# Tuning an antibody against a bacterial DUF2087 protein

The target is a bacterial DUF2087 domain-containing protein.

Target sequence: MDDALKPYLDAESRITRWPTRKMKQDRAPLLAYLAAKFALGTFYNEKQVNELLKQWHTFEDWALLRRELIEQGYLQRNANGQAYWRTPGEKAYQDKEF

Starting antibody Fv, with VH and VL each numbered sequentially: VH: QVQLVQSGAEVKKPGSSVKVSCKASGYTSTNYVFHWVRQAPGQGLEWIGWIAPANDVTEYNEKFKGKATITADESTNTAYMELSSLRSEDTAVYYCARGRLFDALYYWGQGTLVTVSS VL: DIQMTQSPSTLSASVGDRVTITCRSSQSIKDSNGANFLEWYQQKPGKAPKLLIYKASTLQSGVPARFSGSGSGTEFTLTISSLQPDDFATYYCFQSYTSTYTFGQGTKVEVK

Backbone model:
């Protein structure tokens, strides 16, 4: 278990909060943890993505988590957003300018 | 056992188009994709693109965007690739192949020779 | 896109030789779990490619044990421990790490 994630996890291994700007270094490990819940090689629609994210966090902001997973490259989607899929690889969190 | 059967060889004139088919028999899964691969005479393999038929999701090698259009019919488990504005450089064997995203190409069709000559 | 570079381009060998082919990727194709998204294919003239090895080192069913794969990250090796007549062919590495897949340029193994 990654020690950086321990303060963010409850007894059911769900993410309990999004790291603040002061703790932004924890965002990449947290997104990697959530991405690992998606099966590699599987296609998901947006409802399925949201339902999976609801299983693994407690603060009811799956839209934030889905956006971050896409923007940071842990998930990809097609142009119309009807299909999502996990990508392999290590990611570094990148602050957005906008 | 999974088999991929492609349409027959084509002889085309420059400027025309061609549509090659690849029909899969055997196991089908919503997570399986069809790949298209080109091999020009005496040359190596080039990946063209893939399609996920259940989702109608595609991805292309940048080199083939605007040249190749990949489609599929999930009900017949068949993928298609259309090549437009054919040139002599498009002469090649075109293979279809099958696997999941981020996985090996386990199954291959027999190849379709497309010859472009004036 | 990830570029895949094989060496050598052509290799002359005799039956019984140990054959080594290398493949280098322009960036790591190893995921956070340590899996390497690298495949090897064999192709004979007029035939479709055949999968030999997936995930860098796992032999596909029905592939002779004289074939082995090794390497990690950006550098990979296909080895044929004792070349047989059936092994004269062209070999391709392939990255399955990104959704825009890439083949190496191929290595032709031919009779010395």
């Amino acid at each position: 278990m990654d020690d950086a994630l321990k303060p963010y996890l409850d007894a059911e291994s769900r993410i309990t909060r999004w790291p603040t700007r002061k703790m932004k270094q924890d965002r990449a490990p947290l997104l990697a943890y959530l991405a690992a819940k998606f099966a590699l090689g599987t296609f998901y629609n947006e409802k399925q993505v949201n339902e999976l994210l609801k299983q693994w966090h407690t603060f009811e902001d799956w839209a934030l988590l889905r956006r971050e997973l896409i923007e940071q490259g842990y998930l990809q989607r097609n142009a119309n957003g009807q299909a999502y899929w996990r990508t392999p690889g290590e990611k570094a969190y990148q602050d957005k300018e906008f | 056992q999974v088999q991929l059967v492609q349409s027959g060889a084509e002889v085309k004139k420059p400027g025309s188009s061609v549509k090659v088919s690849c029909k899969a028999s055997g196991y089908t899964s919503t997570n399986y994709v069809f790949h298209w691969v080109r091999q020009a005479p005496g040359q190596g393999l080039e990946w063209i693109g893939w399609i996920a038929p259940a989702n109608d999701v595609t991805e292309y090698n940048e080199k083939f965007k605007g040249k190749a259009t990949i489609t599929a019919d999930e009900s017949t488990n068949t993928a298609y690739m259309e090549l437009s504005s054919l040139r002599s450089e498009d002469t090649a064997v075109y293979y279809c192949a099958r696997g999941r995203l981020f996985d090996a190409l386990y199954y291959w069709g027999q190849g379709t020779l497309v010859t472009v000559s004036s | 896109d990830i570029q895949m570079t094989q060496s050598p381009s052509t290799l002359s060998a005799s039956v019984g030789d140990r054959v080594t082919i290398t493949c280098r990727s322009s960036q790591s194709i190893k995921d956070s779990n340590g899996a390497n998204f690298l495949e090897w294919y064999q192709q004979k003239p007029g035939k479709a490619p055949k999968l030999l090895i997936y995930k860098a080192s796992t032999l596909q069913s029905g592939v002779p044990a004289r074939f082995s794969g090794s390497g990690s990250g950006t550098e990979f090796t296909l080895t044929i421990s004792s070349l047989q007549p059936d092994d004269f062919a062209t070999y391709y590495c392939f990255q399955s790490y990104t959704s825009t897949y890439t083949f190496g340029q191929g290595t032709k193994v031919e009779v010395k």

All structures and statements about binding here come from computational prediction, not from measurement.

## Around the target's Thr42 and Pro88

The first mutant combines VH N31T with VL Y97Q, and its predicted affinity is far lower. In the starting design, VH Asn31 rests against target Thr42 and hydrogen-bonds to the backbone of target Phe43, while VL Tyr97 covers target Pro88 and Gly89. The mutant has no reliable docked structure, and either substitution could be responsible. The start remains the incumbent, the design to beat.

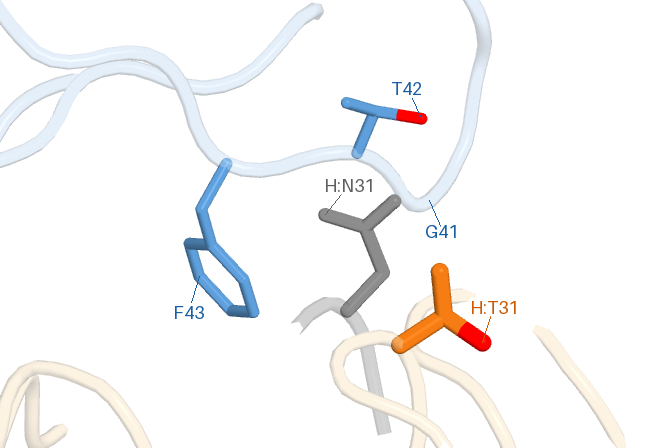
VH N31T beside target Gly41, Thr42 and Phe43, with the old side chain in gray, the new one in orange and target residues in blue. In every panel, a dashed line is a polar contact in that particular model; a bond that most other predictions lack is treated as absent in the text.

VH N31I, on its own, is predicted to weaken binding sharply. No dependable complex emerges, so the new contacts are unknown. Isoleucine branches close to its backbone and has no polar side-chain atoms, which may suit the exposed backbone of this target loop poorly.

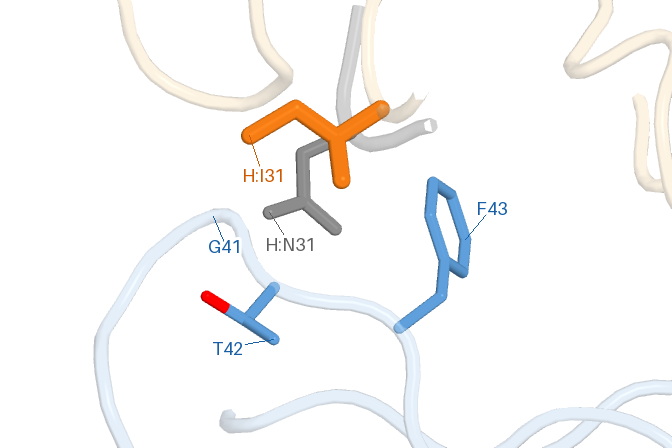
VH N31I with target Gly41, Thr42 and Phe43.

Pairing VH F102A with VL S99A leaves predicted affinity about the same. VH Phe102 spans target Leu40, Trp85, Thr87 and Pro88, whereas alanine reaches only Leu40. VL Ala99 trades serine's hydrogen bond to target Gln76 for contact with Pro88.

Elsewhere, VL Tyr97 gains a backbone-to-backbone hydrogen bond with target Gly89, VH Trp50 and Asn55 leave target Phe43, and VH Arg100 loses its bond to the Leu40 backbone. The gains may offset the losses, but neither substitution is kept.

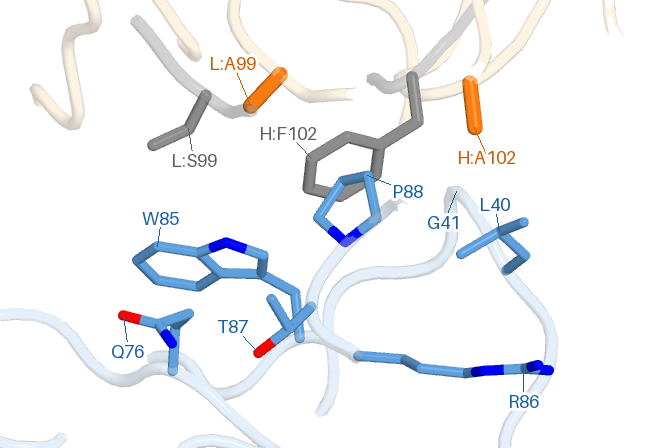
VH F102A and VL S99A among target Leu40, Gly41, Gln76, Trp85, Arg86, Thr87 and Pro88.

## The target's Trp85 and the flanking loops

For VH V57M, the predicted effect is strongly negative. In CDR-H2, VH Val57 sits against target Asn78 and Trp85, and with methionine the antibody cannot be placed convincingly. Both side chains are hydrophobic, so the trouble is probably shape: a long, flexible chain replaces a compact, branched one.

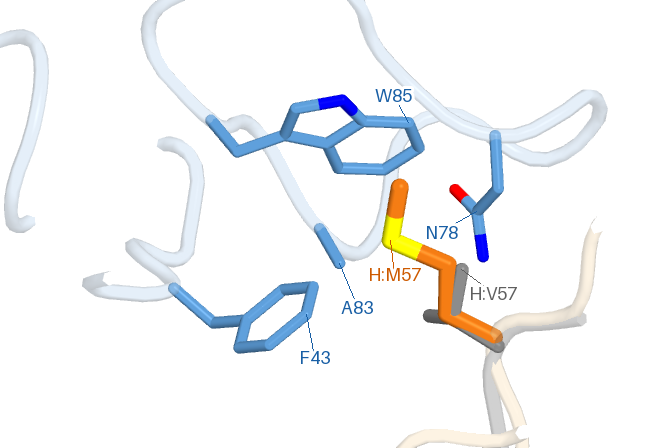
VH V57M, overlaid on the earlier design's pose, with target Phe43, Asn78, Ala83 and Trp85.

VH N31R together with VL S99A is expected to reduce affinity greatly. The original residues hydrogen-bond to the target's Phe43 backbone and Gln76, respectively, and the mutant's binding mode is uncertain. S99A was tolerated in another pairing, so suspicion falls on the long, charged arginine, though it is not tested alone.

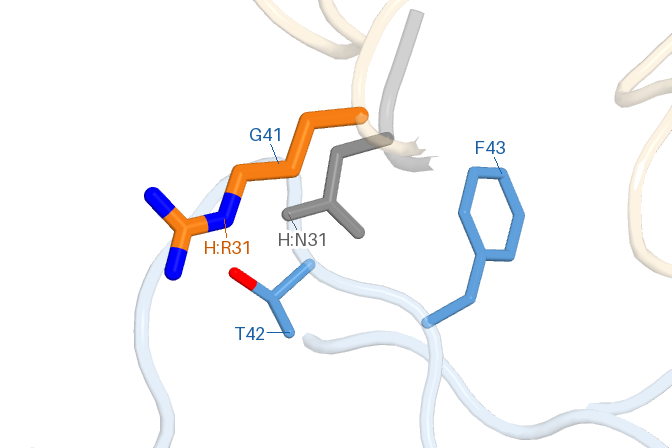
VH N31R, superimposed on the earlier design's pose, near target Gly41, Thr42 and Phe43.

Predicted affinity also drops steeply with VL F37I. VL Phe37, in CDR-L1, bridges target Leu40 and Pro88, and the isoleucine mutant yields no trustworthy complex. Proline rings stack well against aromatic faces, which suggests that this position needs a broad, flat side chain as well as a greasy one.

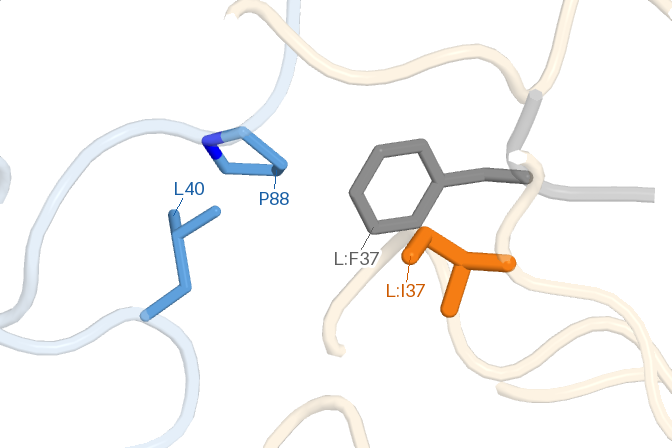
VL F37I with target Leu40 and Pro88.

## CDR-H2 and the target's Phe43

VH N55F is predicted to strengthen binding. VH Asn55 touches target Phe43 and Ala83, while phenylalanine holds only Phe43, and VH Arg100 loses its hydrogen bond to the target's Leu40 backbone. A ring-against-ring contact plausibly outweighs these losses. This mutant becomes the incumbent.

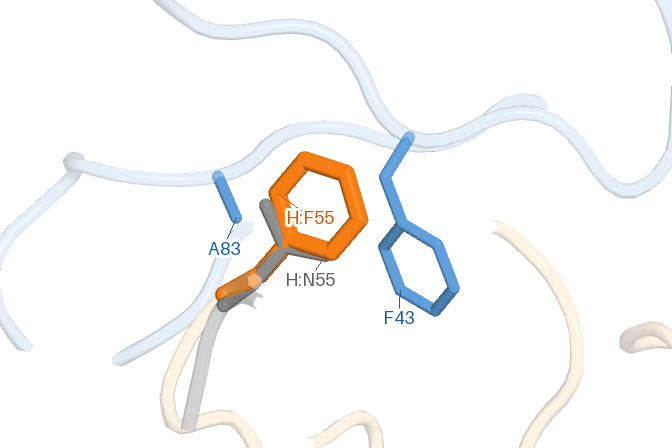
VH N55F next to target Phe43 and Ala83.

With VH F55T, predicted affinity is lower. Threonine makes no lasting contact with the target, apparently being too short to replace the ring against Phe43. VH Asn31 also shifts its hydrogen bond from the target's Phe43 backbone to Thr42. VH Phe55 stays.

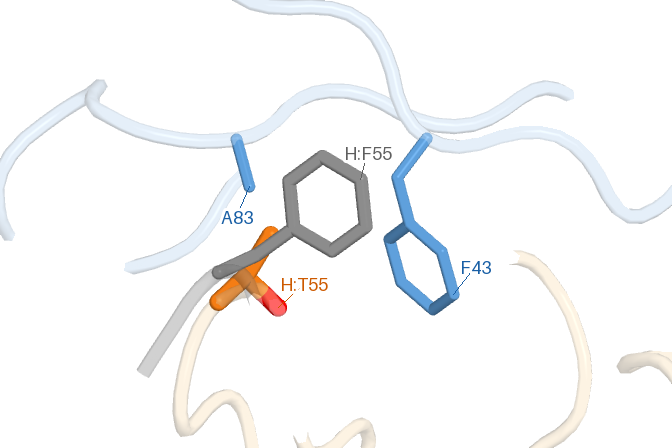
VH F55T alongside target Phe43 and Ala83.

## From the target's Gln76 to its Gly41

VL S99N makes little difference to predicted affinity. In the incumbent, VL Ser99 only grazes target Gln76, while asparagine hydrogen-bonds to target Trp85. The new bond brings no evident benefit, perhaps because it replaces an equally good one with water. Serine is retained.

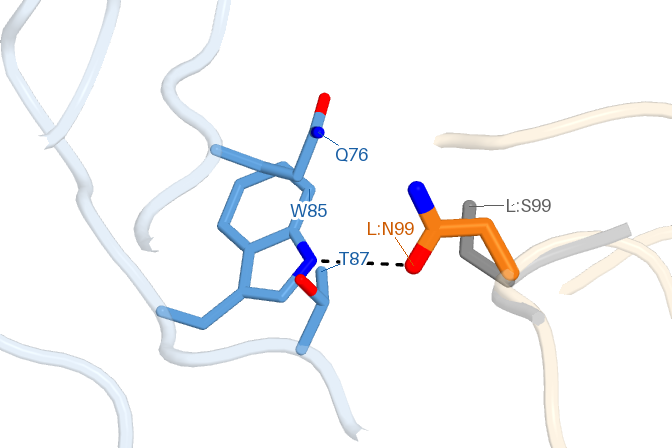
VL S99N with target Gln76, Trp85 and Thr87.

The combination of VH V57W and VL S32N is expected to reduce affinity severely. VH Val57 lies against target Asn78 and Trp85, and VL Ser32 just brushes target Glu90. The mutant gives no credible docking. Crowding by tryptophan would agree with the methionine result, but the VL substitution may contribute too.

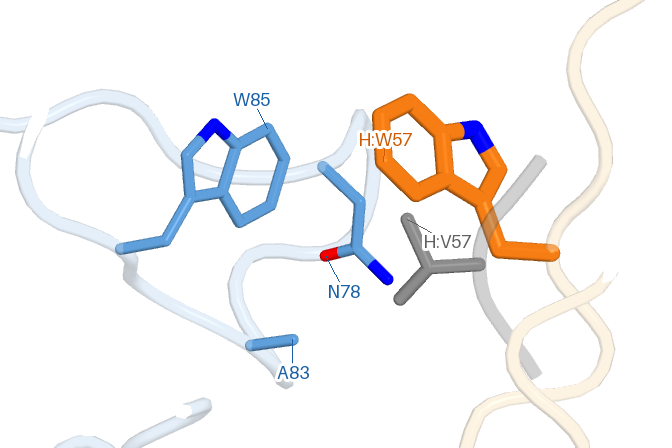
VH V57W beside target Asn78, Ala83 and Trp85.

The predicted effect of VH R100K is roughly neutral. VH Arg100, in CDR-H3, now only skims target Leu40 and Gly41, and lysine settles against Gly41. Both are long and positively charged, and this peripheral site seems indifferent between them. The incumbent stands.

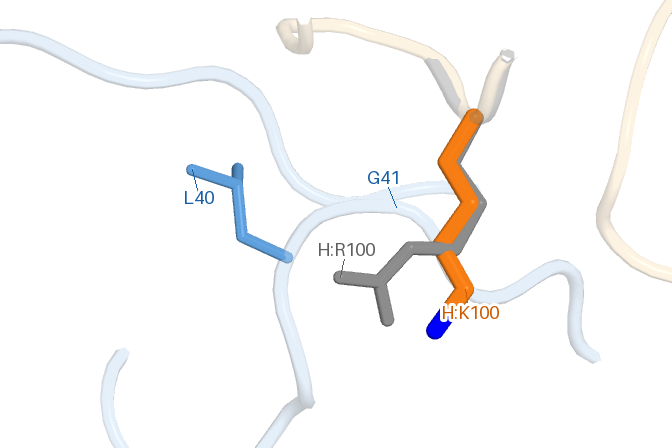
VH R100K near target Leu40 and Gly41.

## The target loop from Thr42 to Asn45

VH F55H leaves predicted binding essentially unchanged. Histidine keeps the contact with target Phe43, and VH Val57 now reaches that residue too. Given the asparagine and threonine results, an aromatic ring seems to be what position 55 rewards, even a fairly polar one. Phenylalanine is carried forward.

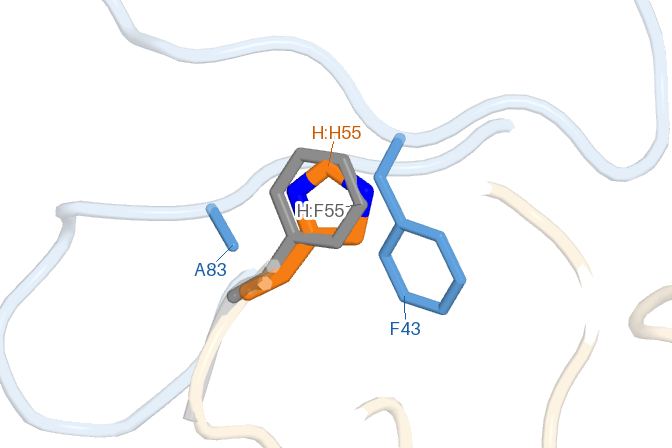
VH F55H with target Phe43 and Ala83.

VH A52N is expected to enhance affinity. Old and new residues both touch target Phe43, so the visible difference lies nearby: VH Phe55 extends its contacts to target Tyr44, Asn45 and Ala83. Asparagine may shape CDR-H2 so that the ring seats more fully. The mutant takes over as incumbent.

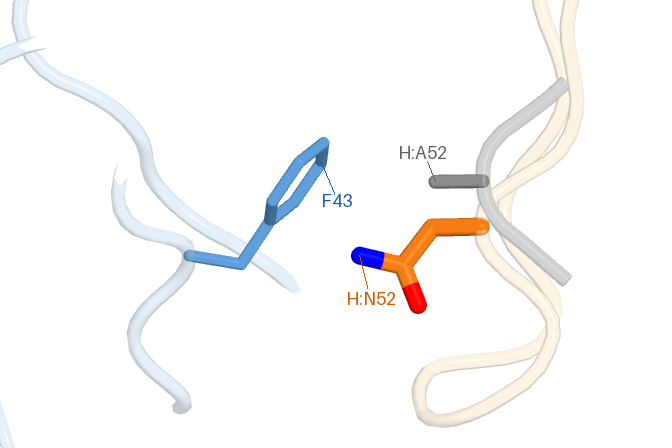
VH A52N against target Phe43.

With VH N31H, predicted affinity holds about steady. Histidine preserves both the contact with target Thr42 and the hydrogen bond to the Phe43 backbone, and it leans on Phe43 as well. Like asparagine, it has a flat, polar group of modest reach, which may set it apart from threonine, isoleucine and arginine, although those were tried on an earlier design. VH Asn31 remains.

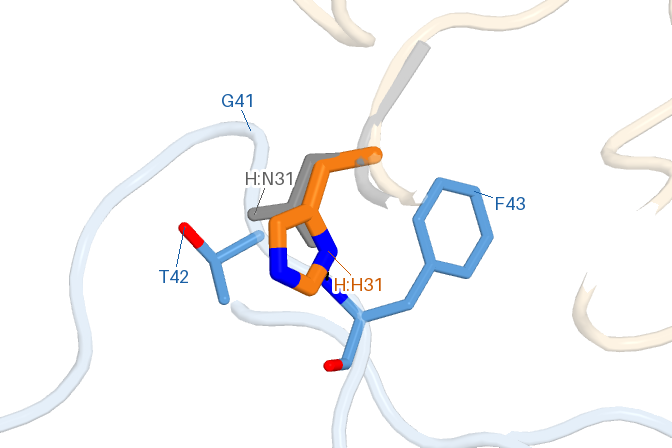
VH N31H with target Gly41, Thr42 and Phe43.

## CDR-H2 and the rim of the interface

VH W50I plus VL S32I has a large negative predicted effect. VH Trp50 contacts both target Phe43 and Trp85, whereas isoleucine has no stable hold on the target. VL Ile32 gives up serine's contact with target Glu90 and only skirts target Ala32, Gly89 and Tyr93.

VH Val57 picks up target Phe43, but VH Phe55 loses Tyr44 and Asn45, and VH Arg100 loses a hydrogen bond it makes to target Thr42 in the incumbent. Removing the large central ring is a plausible cause, though the two substitutions cannot be separated.

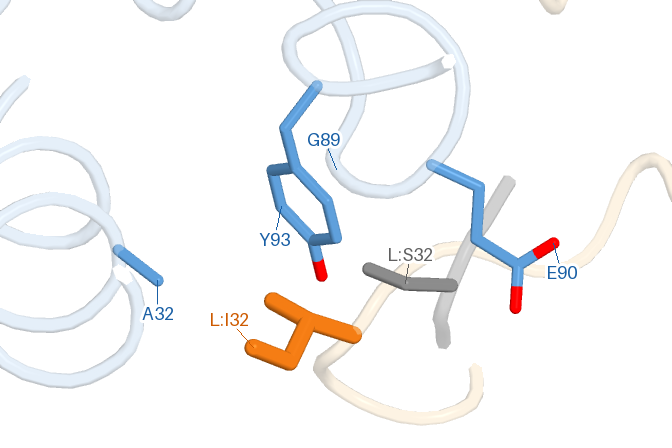
VL S32I with target Ala32, Gly89, Glu90 and Tyr93.

VH N52S is predicted to weaken binding. Serine still touches target Phe43, but VH Phe55 lets go of target Tyr44 and Asn45, largely undoing what asparagine brought. Alanine and serine both fall short here, so asparagine's size or its amide probably supports that ring. The incumbent keeps VH Asn52.

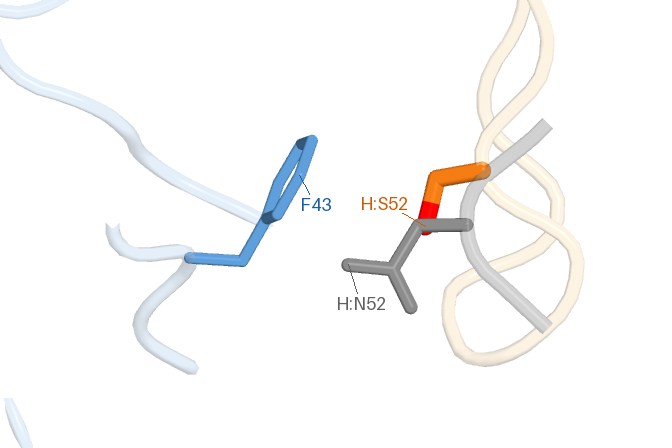
VH N52S beside target Phe43.

Predicted affinity is higher when VH S29D is combined with VH D56N. Position 29 has no persistent target contact before or after, and position 56 only grazes target Gln82 in either form, so the contacts do not explain the gain. The pair moves a negative charge from CDR-H2 to CDR-H1, which might alter loop shape or electrostatics. Neither substitution can be credited alone, and both are kept.

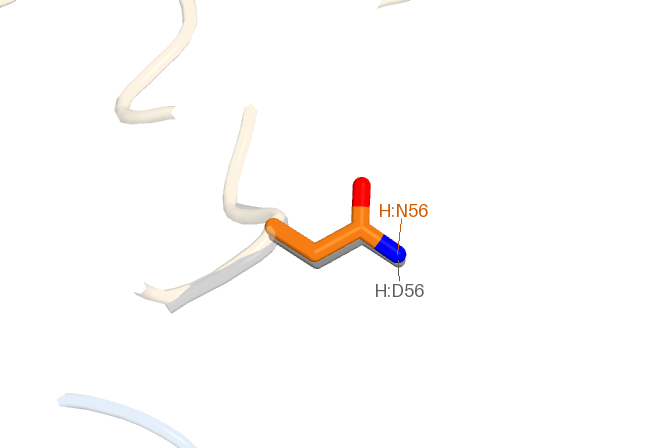
VH D56N, with no target residue near enough to be drawn.

## The resulting design

The best design carries S29D, A52N, N55F and D56N, all in VH. Its modelled interface is confident, and its predicted affinity is far higher than that of the start.

Final sequences: VH: QVQLVQSGAEVKKPGSSVKVSCKASGYTDTNYVFHWVRQAPGQGLEWIGWINPAFNVTEYNEKFKGKATITADESTNTAYMELSSLRSEDTAVYYCARGRLFDALYYWGQGTLVTVSS VL: DIQMTQSPSTLSASVGDRVTITCRSSQSIKDSNGANFLEWYQQKPGKAPKLLIYKASTLQSGVPARFSGSGSGTEFTLTISSLQPDDFATYYCFQSYTSTYTFGQGTKVEVK

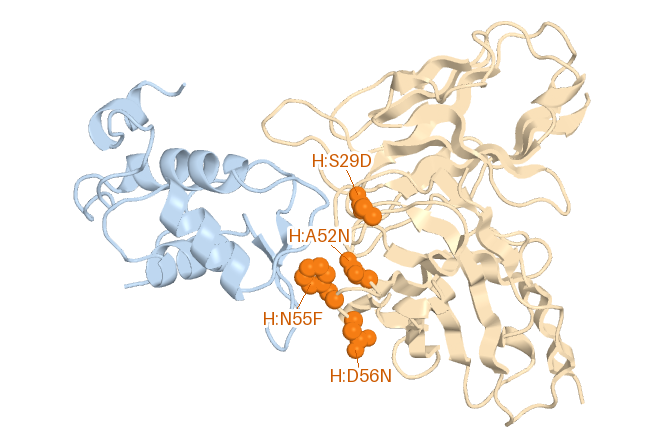
The whole final complex, with the target in pale blue, the antibody in pale orange and side chains that differ from the start as orange spheres.

## What this target wants

The predictions favor a binder that surrounds target Phe43 and the adjoining Trp85. VH Val33, Trp50, Asn52, Phe55 and Leu101 form that cradle, though Val33 and Leu101 are never varied. Position 55 does best with an aromatic ring: phenylalanine, or histidine about equally. Asparagine is preferred at 52, apparently helping the ring reach target Tyr44 and Asn45.

At the edges of this patch, the predictions favor asparagine or histidine at VH 31, hydrogen-bonding to the target's Phe43 backbone, and compact valine at VH 57, against target Asn78 and Trp85. Over target Leu40 and Pro88, they favor keeping the ring of VL Phe37. The VH Asp29 and Asn56 pair helps for unclear reasons, while VH 100 and VL 99 accept similar residues. Even VH Phe102, despite its broad contact, can shrink to alanine when paired with VL S99A.

The clearest things to avoid, on these predictions, are isoleucine at VH 31 or VL 37, methionine at VH 57, threonine at VH 55 and small residues at VH 52. Threonine or arginine at VH 31, tryptophan at VH 57, and replacing VH Trp50, VL Ser32 or VL Tyr97 also look risky, although that evidence comes only from double mutants.